Interviewer: On a helix of the GxxExxY protein from Polaribacter, a tyrosine offers its broad ring to an antibody Fv. What is the setting?
Target: MEKNSESNYQFGEITNKIIQAFYQVYNEIGFGFEKEVYINSLDLAFKNLNLNSEKNREIEILFNNEKVGVYNANLIVEEKILVQVFCVENFFENLEQKVYNELKLSKYNIALILNFGIKPEFKRKQI
Starting Fv, heavy then light: VH: QVQLVESGGGVVQPGRSLRLSCAASGFTISKYFMHWVRQAPGKGLEWVAVISSEADFKSYIESVKGRFTISRDNSKNTLYLQMNSLRVEDTAVYYCALSEGFGMGGFTNWGQGTLVTVSS VL: DVVMTQSPLSLAVTLGQPASISCRSTQSFNPRVRPLFLNWFQQRPGQSPRRLIYKASNRASGVPDRFSGSESGTDFTLKISRVEAEDVGLYYCMQSMEVNYTFGQGTKVEIK

This is the structural model for those sequences.
């Protein structure tokens, strides 16, 4: 029997801190900068919240155990949460699907999508 | 008519549980963040919890963490608050309210509230 | 959490006279962004709260123009230019600058 939605909310304390940092950075800096500004600002905010993070980790895409490509994880938090940063006006369905596919091809089970647009928007994807 | 209606309040003993509901009509809650706000008798407003539009983010005030669970069913256009291990200090009128996401406006619609009384 | 401090906590006003309520945030944020998240609410006796002001100075739909909001530094102000009998009740500021929202303590407005 499947557990209710609360039993499937993995690493809620970590993801809440990530969202807190996202909101703090957005409130301090606003939108309109290049993605790198937000990645660096998030990394600093994570340190203030005692979260370990790695910026811009290259992740290999495999087919039949052979490398066929790579993508960059903008941040990996606590070696558990994949964080992808966008600076677009609106989320499109293809962007969410792209991050979900990236998550499926990684060792991680949770991705957070953080969009620094006119409004601060985020999505959680989970396997 | 746009309307939020809370229900599920009542009188319970400390340590017991209640589940509050907030039913929306005249609009759909699916794109809104939903919040619970409470007001103890004769006291001010206290924000309690938020849930994002797709339930992929939740946050609570410290005093209710581990005891209260916010949830939603967008297909039923309803917000919930499961309140476990109730304490006397949880006695309040509970309101639901909505916002368009983090910060930029919100709480344009409030329900009438439902009273929760925790006493022996 | 951000602390919002209201002053005064109680205010008795003669009908037709102005009233002013202040709200101060203790947390330092970029002042250009901070006003975007400041809201004012009115709660008449026996009623649910209703929104008066959002983004520090924008009146909500249906709110009379005798209500205005402003900001200066870390202080936010709600003004009623001419108090009417229907303005009796509680007034709250609220910040939505962080994940967890917080209200001021409330200000009771009465007619003397």
């Amino acid at each position: 029997m499947e557990k209710n939605s609360e039993s499937n909310y993995q690493f809620g304390e970590i993801t809440n801190k990530i969202i807190q940092a996202f909101y703090q950075v957005y409130n301090e800096i606003g939108f309109g900068f290049e993605k790198e500004v937000y990645i660096n600002s998030l990394d600093l905010a994570f340190k203030n919240l005692n979260l370990n993070s790695e910026k811009n980790r290259e992740i290999e895409i495999l087919f039949n155990n052979e490398k066929v490509g790579v993508y960059n994880a903008n941040l990996i938090v606590e070696e558990k949460i994949l964080v992808q940063v966008f600076c677009v006006e609106n989320f499109f369905e293809n962007l969410e699907q792209k991050v979900y596919n990236e998550l499926k091809l990684s060792k991680y089970n949770i991705a957070l999508i953080l969009n620094f647009g006119i409004k601060p928007e985020f999505k959680r994807k989970q396997i | 008519q746009v309307q939020l209606v809370e229900s599920g309040g009542g009188v319970v003993q400390p340590g017991r549980s209640l589940r509050l509901s907030c039913a929306a009509s005249g609009f759909t809650i699916s794109k809104y963040f939903m919040h619970w706000v409470r007001q103890a008798p004769g006291k001010g407003l206290e924000w309690v919890a938020v849930i994002s539009s797709e339930a992929d983010f939740k946050s609570y005030i410290e005093s209710v963490k581990g005891r209260f669970t916010i949830s939603r069913d967008n297909s039923k256009n309803t917000l919930y608050l499961q309140m476990n291990s109730l304490r006397v200090e949880d006695t309040a009128v509970y309101y639901c309210a909505l916002s368009e996401g983090f910060g930029m406006g919100g709480f344009t619609n409030w329900g009438q509230g439902t009273l929760v009384t925790v006493s022996s | 959490d951000v602390v919002m401090t209201q002053s005064p906590l109680s205010l008795a006003v003669t009908l037709g006279q102005p009233a002013s309520i202040s709200c101060r945030s203790t947390q330092s944020f970029n002042p250009r962004v901070r006003p975007l998240f400041l809201n004012w609410f009115q709660q008449r006796p026996g009623q649910s709260p209703r929104r008066l002001i959002y983004k520090a100075s924008n009146r909500a739909s249906g709110v009379p123009d005798r209500f205005s909001g402003s900001e200066s530094g870390t202080d936010f102000t709600l003004k009623i230019s001419r108090v009417e009998a229907e303005d009796v009740g509680l007034y709250y500021c609220m910040q939505s600058m962080e994940v967890n929202y917080t209200f001021g303590q409330g200000t009771k407005v009465e007619i003397k």

Designer: That ring is target Tyr23. Heavy Phe102 in CDR-H3 and light Val99 in CDR-L3 pack against it. Nearby, heavy Phe57 in CDR-H2 covers target Asn16, Ile19 and Phe122, while heavy Lys58 forms a salt bridge with target Glu6. Numbering runs sequentially along each chain. Every structure and every binding effect we discuss is a computer's prediction, not a measurement.

Interviewer: Start with the light chain: aspartate in place of Ala60 in CDR-L2, plus serine in place of Glu98 in CDR-L3. What is the expected effect on binding?

Designer: Expected to enhance binding, so both substitutions enter the working design. Position 60 has no steady target contact before or after. Glu98 only grazes target Gln24 and Asn27, and Ser98 holds neither steadily. Shedding an unpaired charge may help, but the pose also shifts, and the two substitutions aren't separated.

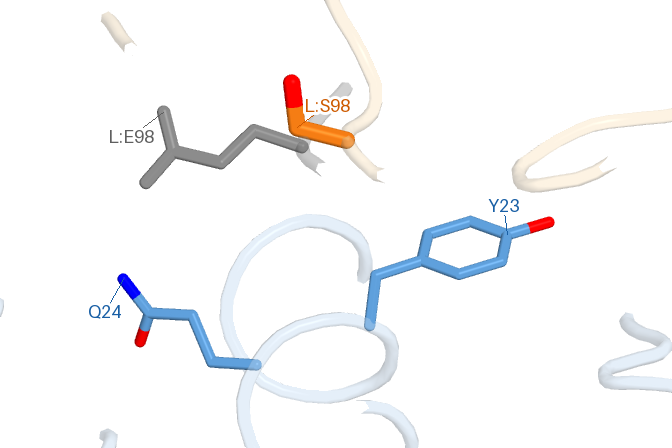
Serine in place of light Glu98, near target Tyr23 and Gln24; the old side chain is gray, the new one orange and the target blue. Dashes in these pictures mark polar contacts in a single prediction; some don't hold up in repeat predictions, and the text doesn't count them.

Interviewer: Now the heavy chain: aspartate in place of Glu54 in CDR-H2, with tryptophan in place of Phe102 in CDR-H3. Does this make the binder stickier?

Designer: No, far less sticky by prediction, and the working design stands. In it, Glu54 has a salt bridge with target Lys123, while Phe102 packs on target Tyr23 and Phe122 and bonds to Tyr23 through its backbone. The variant yields no pose reliable enough to show what replaces those contacts. Tryptophan's extra bulk may fit poorly, but the shorter aspartate could share the blame.

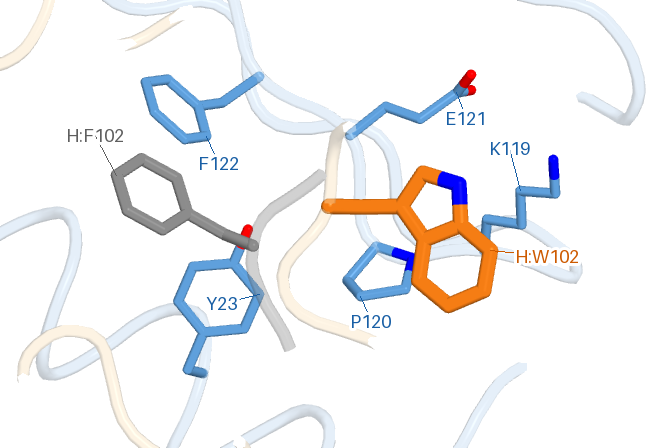
Tryptophan in place of heavy Phe102, laid onto the earlier design's pose, with target Tyr23, Lys119, Pro120, Glu121 and Phe122.

Interviewer: Take tyrosine in place of heavy Phe102 and tryptophan in place of light Arg34 in CDR-L1. Is that variant better, worse or the same as the working design?

Designer: Far worse, the model predicts, so neither is kept. Tyr102 still packs on target Tyr23 but loses Phe122 and the backbone bond. Arg34 packs on target Tyr26 and Asn27 and hydrogen-bonds to Asn27; Trp34 has no steady contact. Light Met97 also loses its backbone bond to Asn27. The lost contacts on both chains plausibly explain the drop, without saying which substitution matters more.

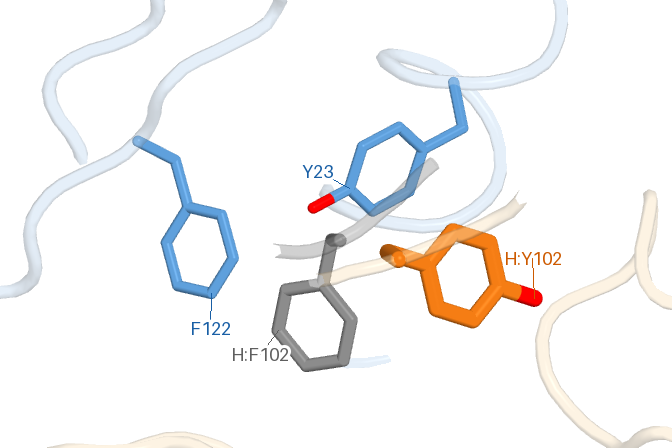
Tyrosine in place of heavy Phe102, beside target Tyr23 and Phe122.

Interviewer: Could proline in place of heavy Phe102, on its own, weaken the interaction?

Designer: Unlikely; it is predicted to strengthen it, and Pro102 joins the working design. The contacts don't explain why. Proline still packs on target Tyr23, but the packing on Phe122 and the backbone bond disappear, and light Val99 comes off target Ile19 as the pose shifts.

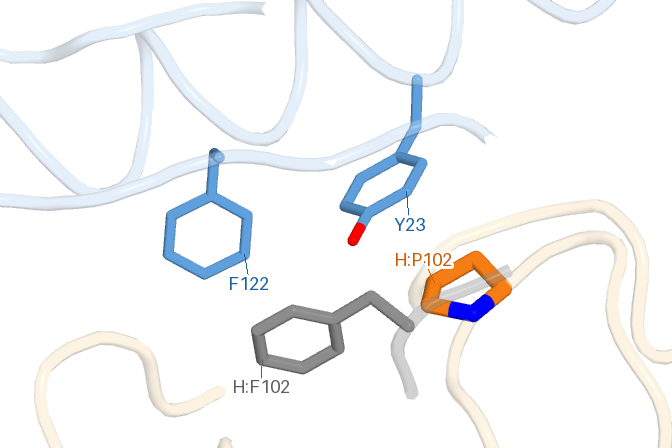
Proline in place of heavy Phe102, beside target Tyr23 and Phe122.

Interviewer: Next, glutamine in place of heavy Phe33 in CDR-H1, with asparagine in place of light Arg34. Should this count as a downgrade?

Designer: No, essentially a lateral move in the predictions, and the working design stays as it is. Phe33 packs on target Phe122; Gln33 instead hydrogen-bonds to target Tyr23. Asn34 gives up Arg34's contacts with target Tyr26 and Asn27. Elsewhere, heavy Ser59 gains a hydrogen bond to target Asn16, while heavy Met104 leaves target Lys119. Gains and losses may roughly cancel.

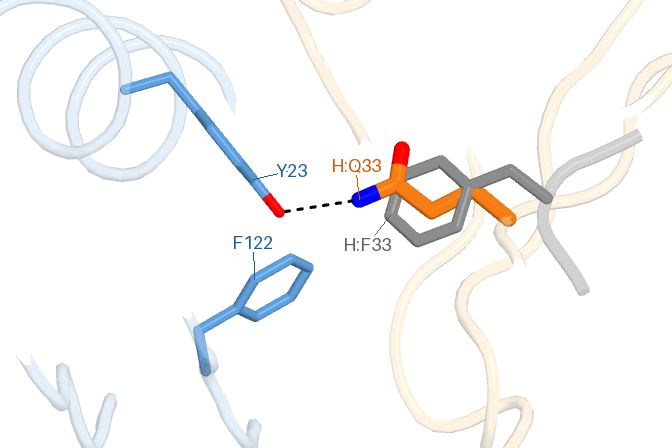
Glutamine in place of heavy Phe33, with target Tyr23 and Phe122.

Interviewer: What is the expected effect of tyrosine in place of heavy Pro102, together with isoleucine in place of light Arg34?

Designer: Expected to diminish binding severely, so Pro102 and Arg34 remain. Tyr102 actually gains contacts: it packs on target Tyr23 and Asn27 and hydrogen-bonds to Asn27. Ile34 has no steady contact, but neither does Asn34 in the lateral variant, so that loss alone is a weak explanation. The contacts leave the size of the drop unexplained.

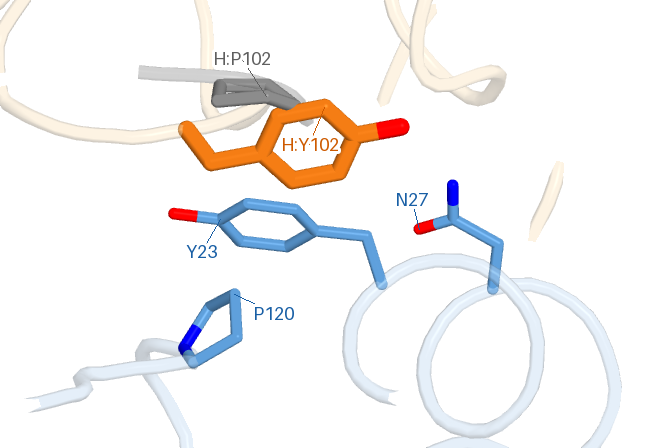
Tyrosine in place of heavy Pro102, with target Tyr23, Asn27 and Pro120.

Interviewer: Does tyrosine in place of heavy Phe57, combined with phenylalanine in place of light Met97 in CDR-L3, make the binder stickier?

Designer: No, less sticky by prediction, and both are dropped. Tyr57 keeps Phe57's packing on target Asn16, Ile19 and Phe122, and adds packing and a hydrogen bond with Gln20. Phe97 keeps the backbone bond to target Asn27 but moves its packing from Asn27 to Gln24. Light Arg34 loses its hydrogen bond to Asn27 and its packing on Tyr26, which may outweigh the gains.

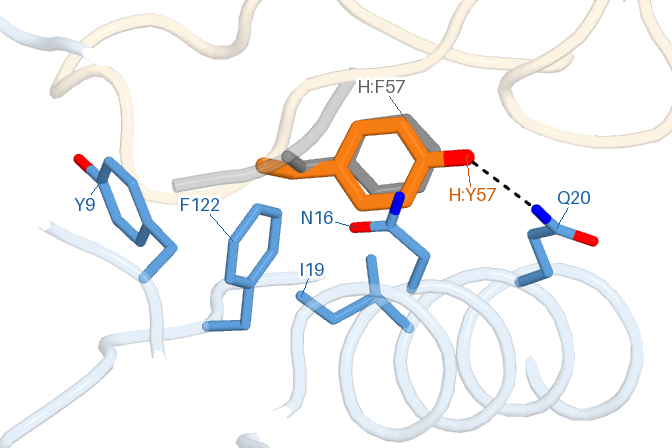
Tyrosine in place of heavy Phe57, with target Tyr9, Asn16, Ile19, Gln20 and Phe122.

Interviewer: Is the variant with leucine in place of heavy Phe33 and threonine in place of heavy Pro102 better, worse or the same?

Designer: Far worse, according to the model, so the working design holds. Leu33 loses the packing on target Phe122. Thr102 leaves target Tyr23 and merely brushes Pro120. Light Arg34 also loses its contacts with target Tyr26 and Asn27. Losing cover over Tyr23's ring is a likely contributor, though the pair can't be untangled.

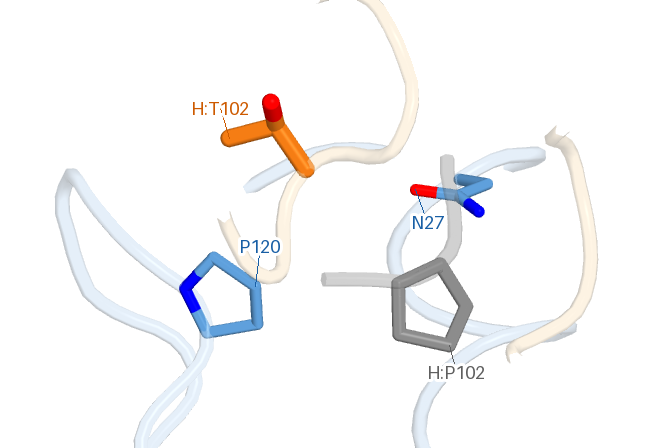
Threonine in place of heavy Pro102, with the old binder laid onto the new pose, near target Asn27 and Pro120.

Interviewer: Could proline in place of heavy Asp56 in CDR-H2, alongside tyrosine in place of heavy Phe57, weaken the interaction?

Designer: Yes, it likely weakens it a great deal, and neither is adopted. Pro56 still packs on target Arg124 and gains packing and a backbone bond at Tyr9. Tyr57 keeps target Asn16 and Ile19 but loses Phe122. One likely factor is charge: aspartate's negative charge suits positive Arg124, and proline has none.

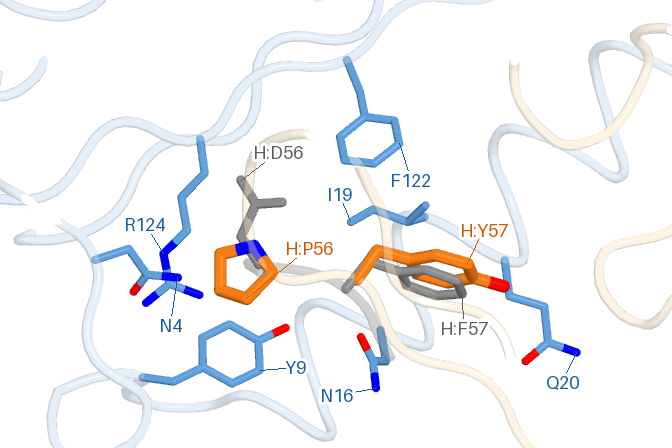
Proline in place of heavy Asp56 and tyrosine in place of heavy Phe57, with target Asn4, Tyr9, Asn16, Ile19, Gln20, Phe122 and Arg124.

Interviewer: Back to the light chain: threonine in place of Phe29 in CDR-L1 and glycine in place of Val99. A downgrade?

Designer: No, a predicted upgrade, and both substitutions are carried forward. Phe29 has no steady contact; Thr29 packs on target Asn27. Val99 packs on target Gln20 and Tyr23, whereas Gly99 just skims Tyr23. Heavy Phe57 now packs on both of those residues, perhaps because the smaller glycine leaves it room. The cost includes heavy Phe33's packing on Phe122 and heavy Glu54's salt bridge with Lys123.

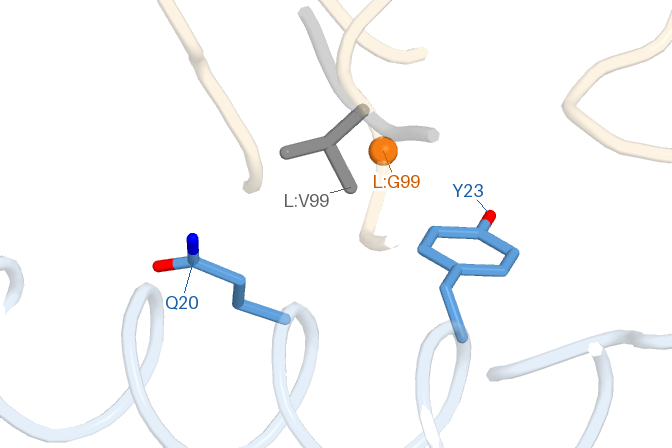
Glycine in place of light Val99, beside target Gln20 and Tyr23.

Interviewer: Then what is the expected effect of valine in place of light Gly99, alone?

Designer: Expected to diminish binding severely, so Gly99 stays. Val99 regains target Gln20 and Tyr23, and heavy Glu54 regains Lys123, yet heavy Phe57 loses Tyr23 and light Phe37 loses Tyr26. Valine's bulk probably competes with Phe57 for the tyrosine. As a single substitution, this isolates the value of glycine here.

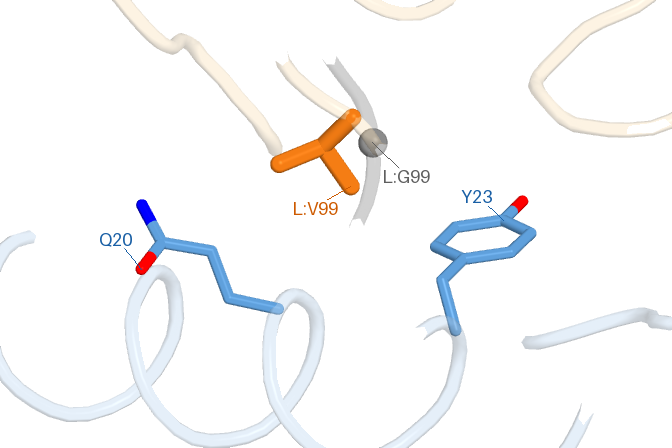
Valine in place of light Gly99, beside target Gln20 and Tyr23.

Interviewer: Does asparagine in place of heavy Asp56, with threonine in place of light Ser96 in CDR-L3, make it stickier?

Designer: No, much less sticky in the predictions, and the working design is unchanged. Asp56 packs on target Tyr9 and Arg124; Asn56 keeps Arg124 but swaps Tyr9 for Phe122. Ser96's backbone bond to target Asn27 gives way to a glancing contact from Thr96. Losing the negative charge beside Arg124 again offers a plausible reason, though Thr96 may contribute.

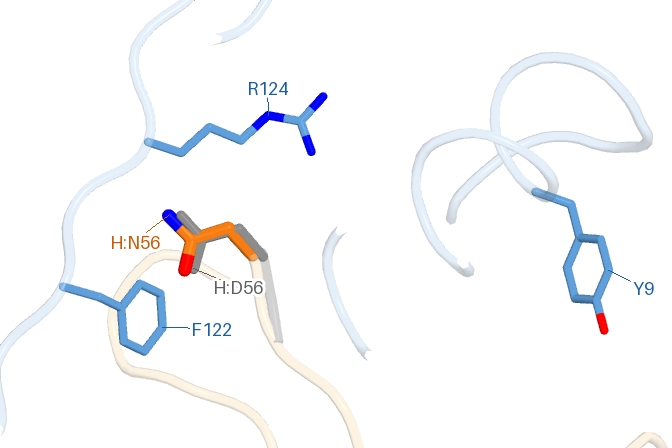
Asparagine in place of heavy Asp56, with target Tyr9, Phe122 and Arg124.

Interviewer: Is methionine in place of heavy Phe57, by itself, better, worse or the same?

Designer: Far worse by prediction, so Phe57 remains. It packs on target Asn16, Ile19, Gln20, Tyr23 and Phe122. The methionine variant has no dependable pose, so its contacts can't be compared. Methionine is greasy but lacks an aromatic ring, which may be what this patch needs.

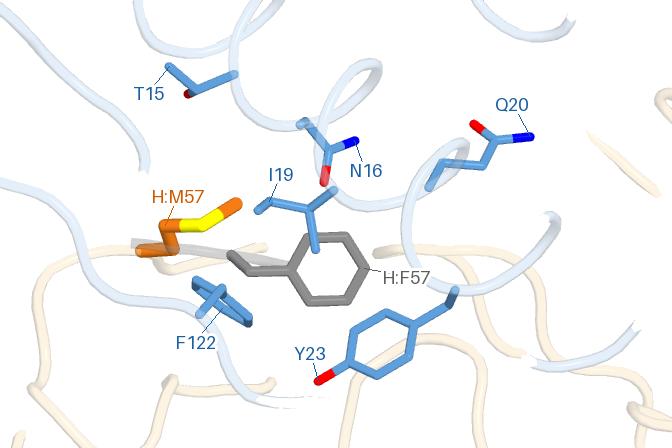
Methionine in place of heavy Phe57, with target Thr15, Asn16, Ile19, Gln20, Tyr23 and Phe122.

Interviewer: Could aspartate in place of heavy Glu54, with glycine in place of light Ser98, weaken the interaction?

Designer: Yes, it likely weakens it, and neither is kept. Glu54's backbone bond to target Tyr9 disappears, leaving Asp54 without a steady contact, although heavy Asp56 picks up a similar bond. Ser98 packs on target Gln24; Gly98, with no side chain, only skims the helix. Light Phe37 also loses target Tyr26 and Asn27. The lost packing may matter, but the cause remains shared.

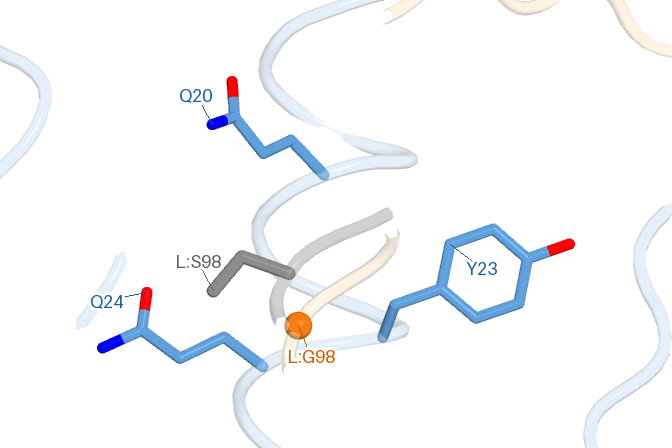
Glycine in place of light Ser98, with target Gln20, Tyr23 and Gln24.

Interviewer: And glutamine in place of light Ser98, alone: a downgrade?

Designer: No, essentially a lateral move by prediction, so serine stays. Gln98 keeps the packing on target Gln24 and adds a backbone bond to Asn27, while heavy Phe33 regains Phe122. Why those extra contacts bring no predicted gain is unclear.

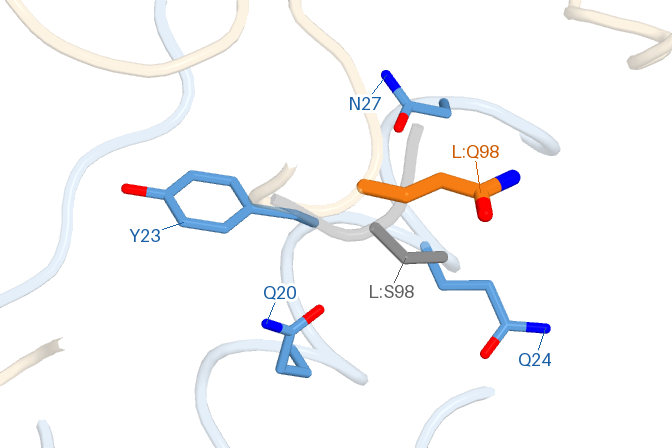
Glutamine in place of light Ser98, with target Gln20, Tyr23, Gln24 and Asn27.

Interviewer: So which design finishes best?

Designer: The working design with heavy Pro102 and light Thr29, Asp60, Ser98 and Gly99. It is predicted to bind far better than the start.
Final Fv, heavy then light: VH: QVQLVESGGGVVQPGRSLRLSCAASGFTISKYFMHWVRQAPGKGLEWVAVISSEADFKSYIESVKGRFTISRDNSKNTLYLQMNSLRVEDTAVYYCALSEGPGMGGFTNWGQGTLVTVSS VL: DVVMTQSPLSLAVTLGQPASISCRSTQSTNPRVRPLFLNWFQQRPGQSPRRLIYKASNRDSGVPDRFSGSESGTDFTLKISRVEAEDVGLYYCMQSMSGNYTFGQGTKVEIK

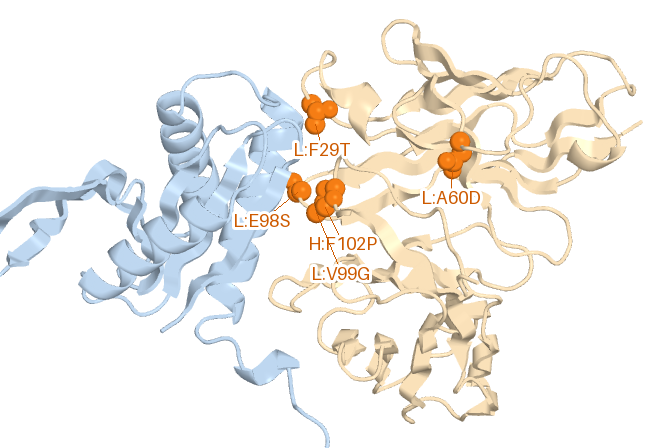
The whole final complex, with the target pale blue, the binder pale orange and side chains that differ from the start as orange spheres.

Interviewer: What does this target want from a binder?

Designer: The predictions favor an aromatic, wholly nonpolar side chain at heavy 57, over target Asn16, Ile19, Gln20, Tyr23 and Phe122. Methionine fails there alone, and tyrosine falls short in both pairings. They favor a negative charge at heavy 56, near Arg124; both uncharged replacements do far worse, though always in company.

Around Tyr23, they favor compact neighbors: proline at heavy 102, which beats phenylalanine directly, and glycine at light 99, which beats valine directly. Tryptophan, tyrosine and threonine at 102 all sit in far worse variants, each with a partner substitution.

At light 98, small or polar uncharged side chains look suitable, with serine and glutamine about equal. Heavy Lys58, never varied, pairs with target Glu6 and is sensible to keep. So are light Thr29, Phe37 and Ser96, which meet target Asn27, although their individual worth is unproven. Above all, avoid crowding Tyr23 or trading away Phe57, and don't judge a substitution by its number of contacts: several variants gain some and are still predicted to bind worse.